# Fitting a helical minibinder to a CheY-like protein

The starting design was a 71-residue minibinder that laid two helices against a CheY-like chemotaxis protein from Paraburkholderia.

Target sequence: MTQRPPHEDEGQFALWRLKSPTSAVDSQSMVVAHAEVSVGESMALLLRLKGFVAVATSTMENLELMLEHWKPRVLLIDTRLCHADDFRFVRQAAGDAAFDGVLIVAMTNIFPEETARDIRQIGFDGLCRKPCPVWKLAEAL

Starting binder: SLSEDLEALIKLFEKYEEKFQKIMEKAEDTDDEEEMEEIEKEYDKLWDEYEEELKKLLKEIRRRHRRRASQ

This is the structural model for those sequences.
């Protein structure tokens, strides 16, 4: 098997787990959880200007409160928000049927602490390397 | 206008995406550890610049929205 360098054409995004939307998810919605507030807000604004229902948050605590009664189609999470408790939320969500229709995507920098294998094993459905062109990702779905 | 805000955000992103792409090309072209460390510093610096520009642009967009709402 020929390996490709991890930051070539796949440096934008990769999805390794295909999920069909369920009736429990809002198919037009996306959530961006990003450590840098201005970056997350710019991503959500871009998505809203493209016609999606999109919000941003900068902590896992706020993200989890948001998700108690509402599930987005796509959940983009900056991996820096997950280091403190070893990705507890994502590990739990990966085994939770309530998230079966939710694409959980890691946002990583070009030189991440976690390998792509680590990200997959944690339970993410894909990754996007920062800076992530979220409007292009949303159009591809 | 909202279309002006969209254009400005995408234009700023594309400006920095091009610069990040050049950094990625440098990283693909080298196996030298010292050069890789320098490239990582260049990446971090570029990211800080991008975030600062985003902060400025978001403030400007918010001010335009407040002015329209108060008319």
């Amino acid at each position: 098997m020929t390996q490709r360098p991890p930051h070539e054409d796949e440096g934008q995004f990769a999805l390794w787990r295909l999920k069909s939307p369920t009736s429990a998810v809002d198919s037009q919605s996306m959530v961006v959880a990003h450590a840098e507030v201005s970056v997350g807000e710019s991503m959500a604004l871009l998505l809203r200007l493209k016609g999606f229902v999109a919000v941003a948050t900068s902590t896992m605590e706020n993200l989890e409160l948001m998700l108690e009664h509402w599930k987005p189609r796509v959940l983009l999470i900056d991996t820096r928000l997950c280091h403190a408790d070893d990705f507890r939320f994502v590990r739990q969500a990966a085994g939770d049927a309530a998230f079966d229709g939710v694409l959980i995507v890691a946002m990583t920098n070009i030189f991440p602490e976690e390998t792509a294998r680590d990200i997959r094993q944690i339970g993410f459905d894909g990754l996007c390397r920062k800076p992530c062109p979220v409007w292009k990702l949303a159009e591809a779905l | 206008s909202l279309s002006e805000d969209l254009e400005a955000l995408i234009k700023l992103f594309e400006k920095y995406e091009e610069k990040f792409q050049k950094i990625m090309e440098k990283a693909e072209d080298t196996d030298d550890e010292e050069e890789m460390e320098e490239i990582e510093k260049e990446y971090d610096k570029l990211w800080d610049e991008y975030e600062e520009e985003l902060k400025k642009l978001l403030k400007e967009i918010r001010r335009r929205h407040r002015r329209r709402a108060s008319q």

On the binder's first helix, L2, L6 and L9 covered a patch formed by target L45, L46 and L49, while I10, F13 and F20 met the target stretch from P131 to W135. On the second helix, Y43 lay against target N109, I110 and F111, W47 hydrogen-bonded to target E36, and L54 and L58 rested around target S42.

Every effect on binding described here was a computed judgment of a predicted structure, with neither measured. Each round mutated the parent sequence, meaning the best design up to that point.

## 1. Position 50

Y to F at position 50 was predicted to boost binding greatly. The tyrosine had only grazed target P131, whereas phenylalanine packed against it, suggesting that a ring without a hydroxyl better suited this nonpolar spot. Binder L6 also gained target L46 and K50, and binder F13 traded target C132 and P133 for M43. F50 entered the parent sequence.

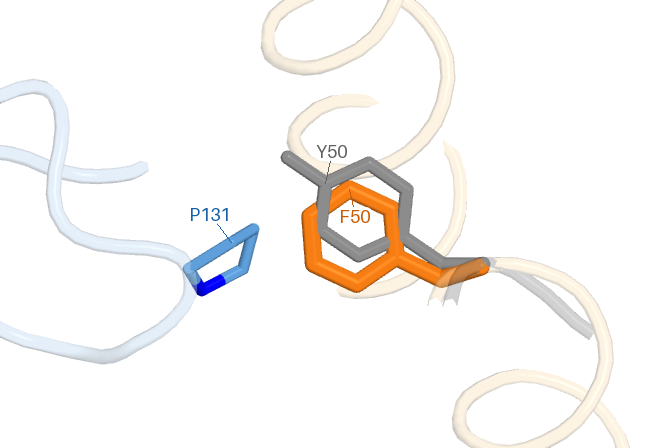
Y to F at position 50 beside target P131, with the old side chain gray, the new one orange and the target blue. Each close-up shows one of several predicted models, with close polar atoms joined by dashes; the description keeps to bonds found in a majority of the models.

## 2. Position 40

With E to Q at position 40, predicted affinity fell sharply, and the mutation was dropped. The negative charge was gone, but both side chains lay against target F111, so the contacts did not explain the loss.

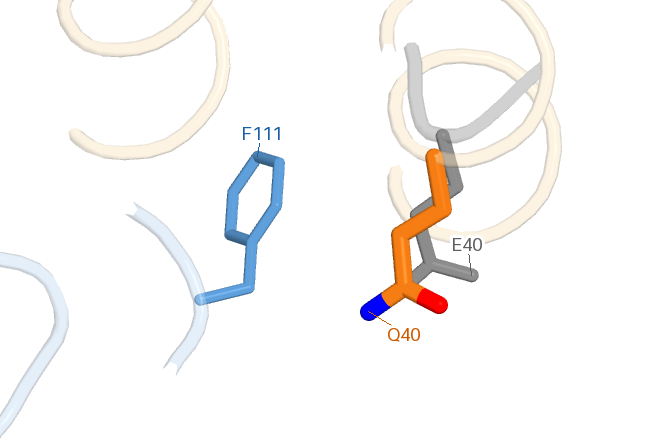
E to Q at position 40 beside target F111.

## 3. Position 43

Y to F at position 43 was predicted to be very damaging. Tyrosine had rested on target I110 and F111, and the mutant could not be placed reliably on the target. A polar group on the ring may have mattered beside this loop. The parent sequence kept Y43.

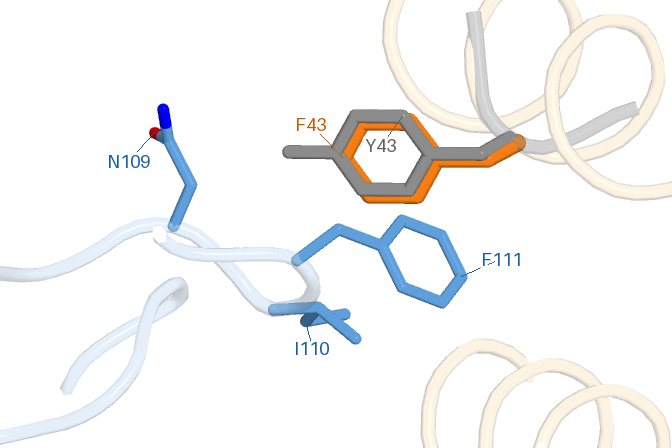
Y to F at position 43 with target N109, I110 and F111.

## 4. Positions 19, 21 and 54

K to N at position 19, Q to R at position 21 and L to M at position 54 were together predicted to diminish binding greatly. Positions 19 and 21 had no stable target contact before or after. Methionine kept leucine's contact with target S42 but lost V39, which binder F50 picked up, and binder E51 lost a hydrogen bond to target S38. Poorer packing at 54 was a plausible but unisolated cause. None was kept.

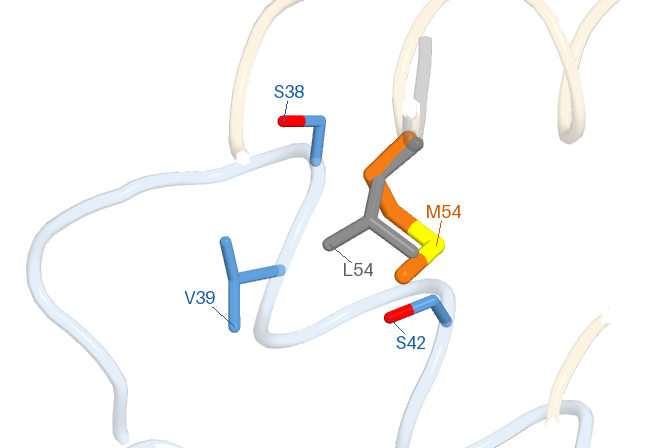
L to M at position 54 with target S38, V39 and S42.

## 5. Position 58

After L to M at position 58, predicted affinity decreased steeply. Leucine had touched target S38 and S42, while methionine lay against E41, S42 and L45. Binder I10 also lost target L46, so the longer side chain may have shifted how the helices sat. Leucine stayed.

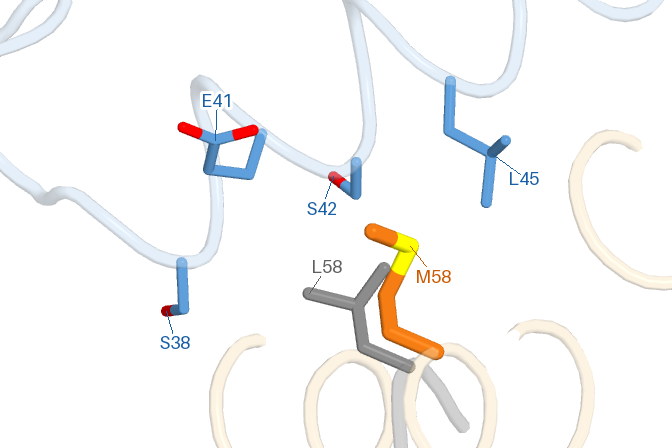
L to M at position 58 among target S38, E41, S42 and L45.

## 6. Position 16

Y to F at position 16 was predicted to diminish binding strongly and was discarded. A faint contact with target P131 disappeared, and binder I23 lost target F111. These small changes did not readily account for so large an effect.

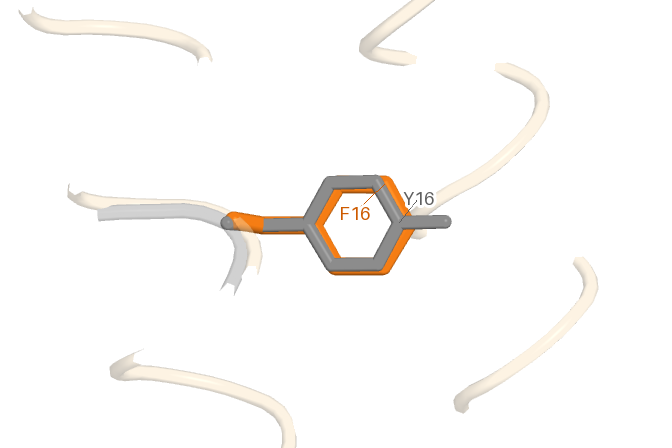
Y to F at position 16, with no target residue close enough to draw.

## 7. Positions 17 and 58

E to Q at position 17 with L to K at position 58 was predicted to be damaging. Residue 17 moved from target P133 to P131, hydrogen-bonding to its backbone, while residue 58 left target S38 and S42 for L45. Binder F50 and E51 gained target V39, but binder I10 and I23 lost packing, and binder R62 lost its salt bridge to target E41. The losses apparently outweighed the gains, and the parent sequence stood.

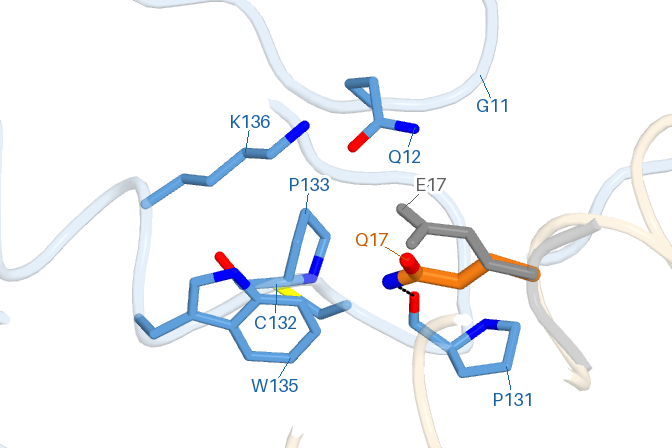
E to Q at position 17 near target Q12, P131, C132 and P133.

## 8. Positions 14 and 39

When E to D at position 14 accompanied I to V at position 39, predicted affinity fell a long way. Both mutations shortened a side chain. Aspartate scarcely reached target W135, where glutamate had packed, while residue 39 brushed target F111 either way. Reduced reach toward W135 was the more visible explanation, though it was not tested alone. Both were dropped.

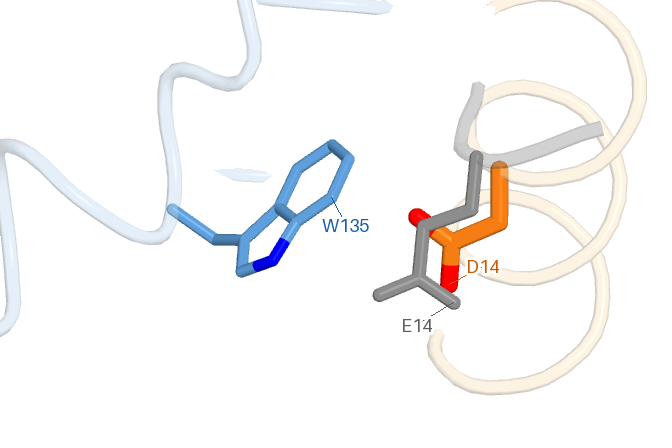
E to D at position 14 beside target W135.

## 9. Position 6

L to M at position 6 was predicted to diminish binding. Methionine held target L49 and K50 but lost L46, although binder F13 regained target C132. Branched leucine seemed to fill this hydrophobic patch better and was retained.

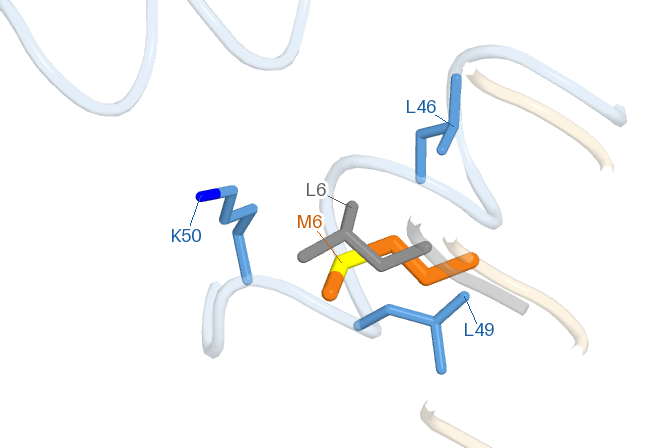
L to M at position 6 with target L46, L49 and K50.

## 10. Positions 14, 17 and 54

E to I at position 14, E to M at position 17 and L to Y at position 54 were predicted to be severely damaging as a set. The original residues had touched target W135, P133, and V39 with S42, respectively. No dependable bound arrangement emerged for the mutant, which was rejected. Tyrosine may have crowded the target helix, but any of the three could have contributed.

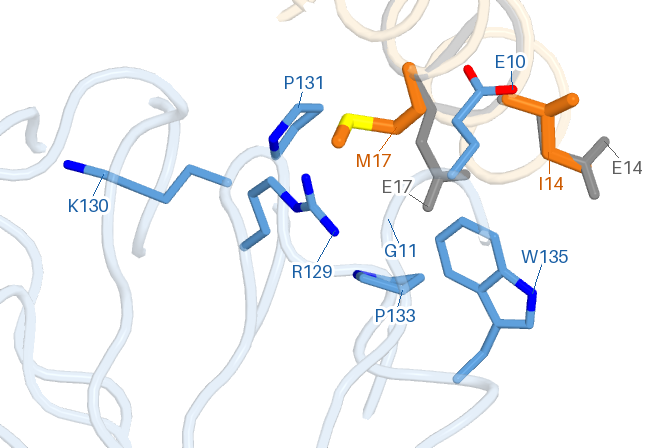
E to M at position 17 and E to I at position 14, laid onto the earlier design's pose near target P131, P133 and W135.

## 11. Positions 20 and 24

With F to I at position 20 and M to K at position 24, predicted affinity rose. Isoleucine kept target P131 and added I110, while lysine gave up methionine's contact with target R129 and just brushed I110. Binder E17 gained a hydrogen bond to target Q12, and binder I23 lost target I110. A compact branched residue may have fitted better between the two loops, though the credit could not be divided. Both joined the parent sequence.

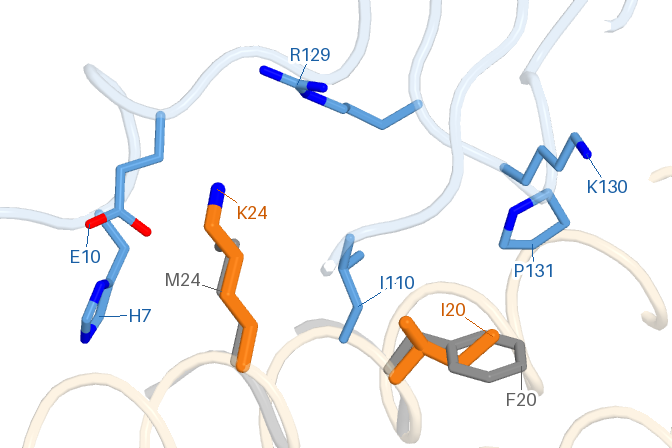
F to I at position 20 and M to K at position 24 near target I110, R129 and P131.

## 12. Positions 40, 43 and 51

E to K at position 40, Y to H at position 43 and E to V at position 51 were jointly predicted to be advantageous. Lysine still lay on target F111, and histidine held target I110 and F111 but not N109. Binder E51 had hydrogen-bonded to target S38 but sat close to the like charge of target E36, whereas valine touched that area only lightly. Binder F13 gained target C132, binder I23 regained target I110, and binder M36 lost target F111.

Relief of charge repulsion was a reasonable explanation, and histidine preserved a polar ring, unlike the phenylalanine of round 3. Neither idea was tested alone. All three mutations were carried forward.

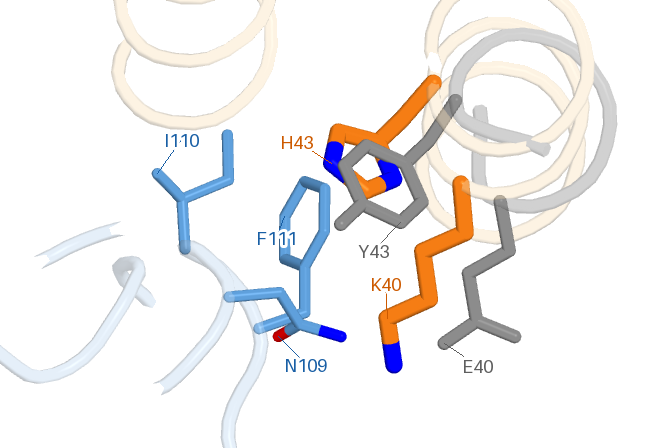
Y to H at position 43 and E to K at position 40 with target N109, I110 and F111.

## 13. Position 11

K to A at position 11 was predicted to be tolerated. Neither residue engaged the target consistently, and with no clear gain the parent sequence stayed as it was.

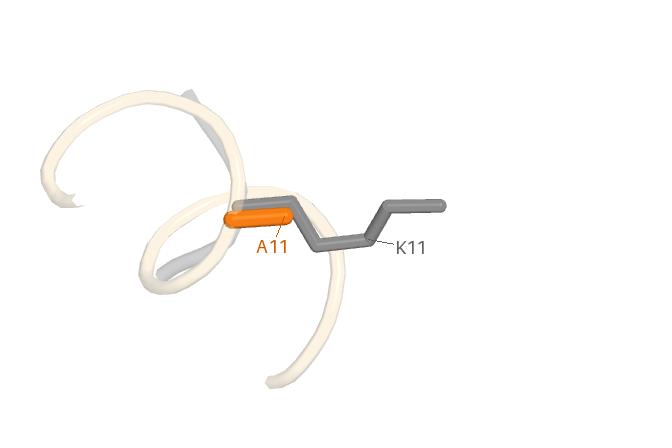
K to A at position 11, with no target residue near enough to show.

## 14. Positions 3 and 37

S to E at position 3 and E to K at position 37 left predicted affinity essentially unchanged. Both sites lacked lasting target contacts before and after, which probably explained why their charges mattered little. Neither mutation was adopted.

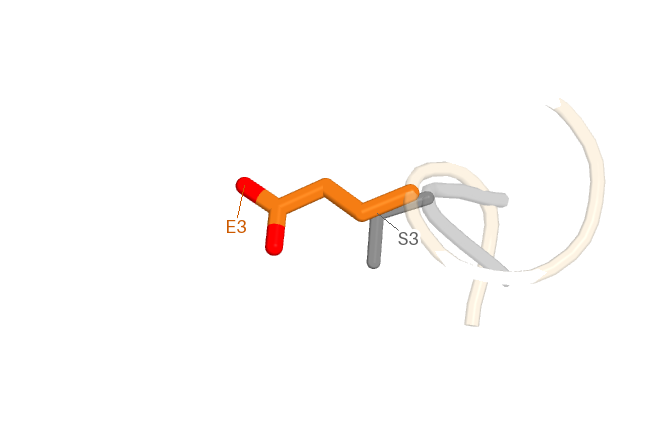
S to E at position 3, with no target residue in drawing range.

## 15. Positions 9, 20 and 54

Following L to F at position 9, I to M at position 20 and L to R at position 54, predicted affinity decreased drastically. Binder L9 had covered target L45 and L46, binder I20 had bridged target I110 and P131, and binder L54 had met target V39 and S42. The mutant's placement was too uncertain to read new contacts. Extra bulk or a buried charge could have spoiled the fit, and the set was discarded.

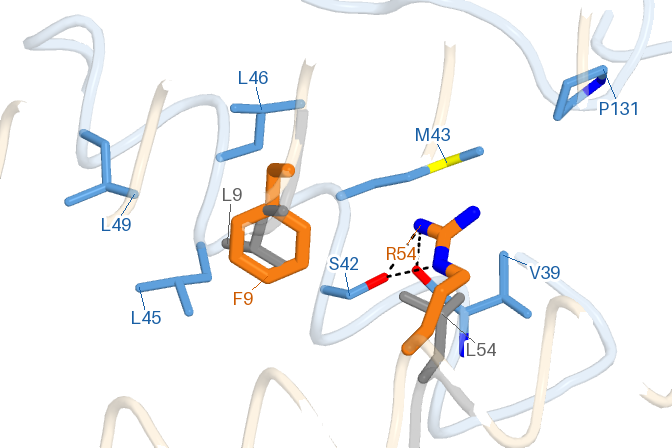
L to F at position 9 and L to R at position 54 near target V39, S42, L45 and L46.

## 16. Position 59

K to A at position 59 was predicted to be neutral and was not kept. Unlike its binder neighbor L58, this position made no regular contact with the target, whichever residue it held.

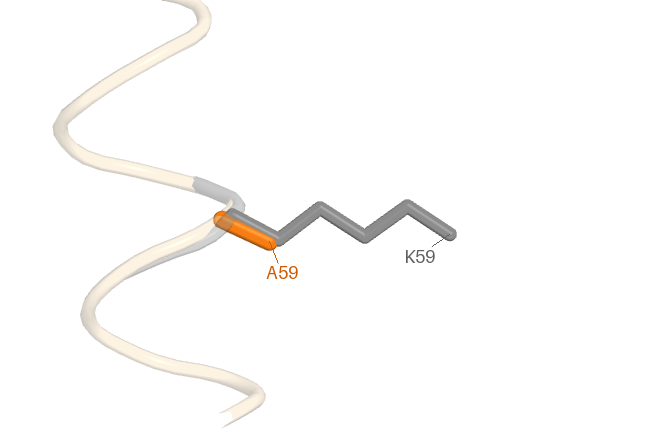
K to A at position 59, with no target residue close enough to appear.

## 17. Position 21

Predicted affinity held about level after Q to D at position 21. Glutamine had no steady partner, and aspartate only skimmed target Q12, apparently too lightly to matter. Glutamine remained.

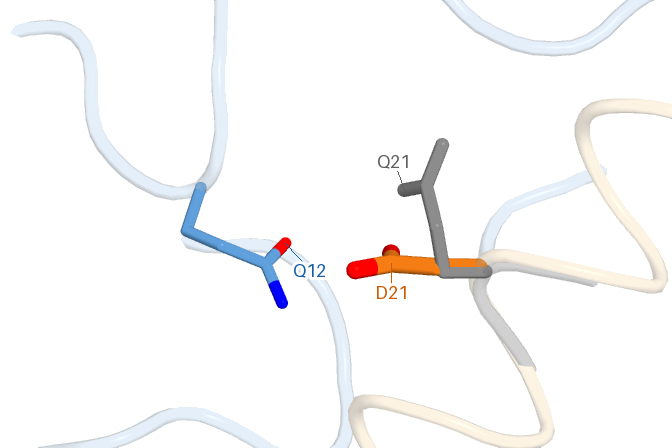
Q to D at position 21 beside target Q12.

## 18. Position 28

E to N at position 28 was predicted to be tolerated, without benefit. Asparagine grazed target E8, whereas glutamate had made no persistent contact in the parent sequence. The mutation was left behind.

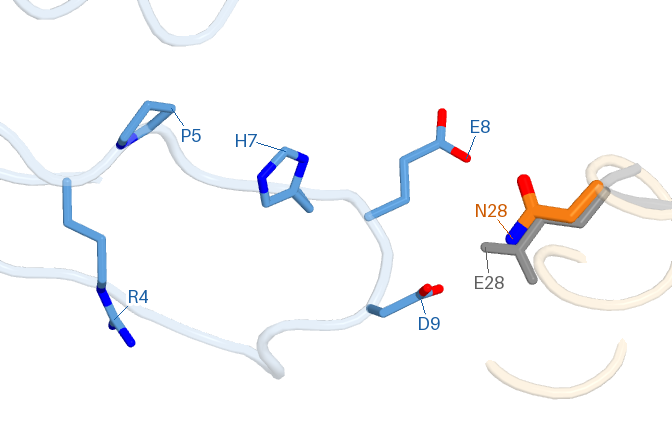
E to N at position 28 near target H7, E8 and D9.

## 19. Positions 9, 28 and 54

L to F at position 9, E to D at position 28 and L to Y at position 54 were predicted to diminish binding greatly. The two leucines had packed along the target helix from V39 to L46, and the mutant had no convincing docked position. Since position 28 had lacked steady contacts and accepted asparagine, one or both aromatic rings were the likelier cause. The set was rejected.

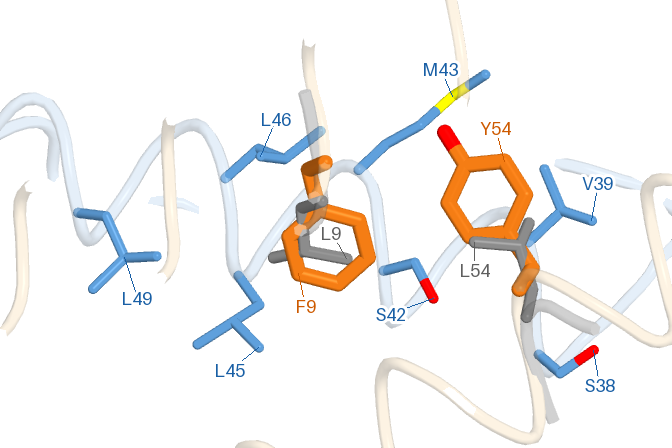
L to F at position 9 and L to Y at position 54 along target V39, S42, L45 and L46.

## What this target wants from a binder

The best design came from round 12, with predicted affinity far above the start. Its new residues were I20, K24, K40, H43, F50 and V51.

Final binder: SLSEDLEALIKLFEKYEEKIQKIKEKAEDTDDEEEMEEIKKEHDKLWDEFVEELKKLLKEIRRRHRRRASQ

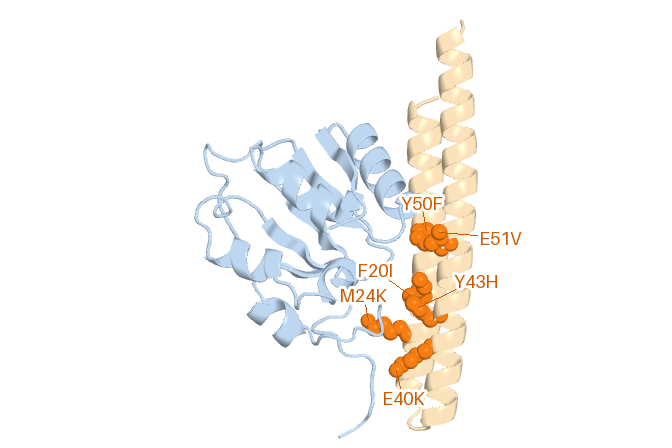
The final complex, with the target pale blue, the binder pale orange and side chains that differ from the start as orange spheres.

The predictions favored leucines at binder positions 6, 9, 54 and 58, along the target helix from S38 to K50. Even methionine was unfavorable at 6 and 58, while the evidence at 9 and 54 came only from combined mutations. Around target P131 they favored nonpolar side chains, most clearly binder F50, alongside I20. Binder F13 and W47 also packed there, though neither was varied. At the edges, the favored design kept binder E14 against target W135 and binder R62 paired with target E41.

Beside target I110 and F111, the predictions appeared to prefer a polar ring at binder position 43, and near target E36 an uncharged residue at binder position 51, although H43 and V51 arrived together with K40. They disfavored phenylalanine at binder positions 16 and 43, glutamine at 40, and combinations that put bulky or charged groups at the leucine sites. Mutations at the peripheral binder positions 3, 11, 21, 28, 37 and 59 made little predicted difference when the interface was left intact.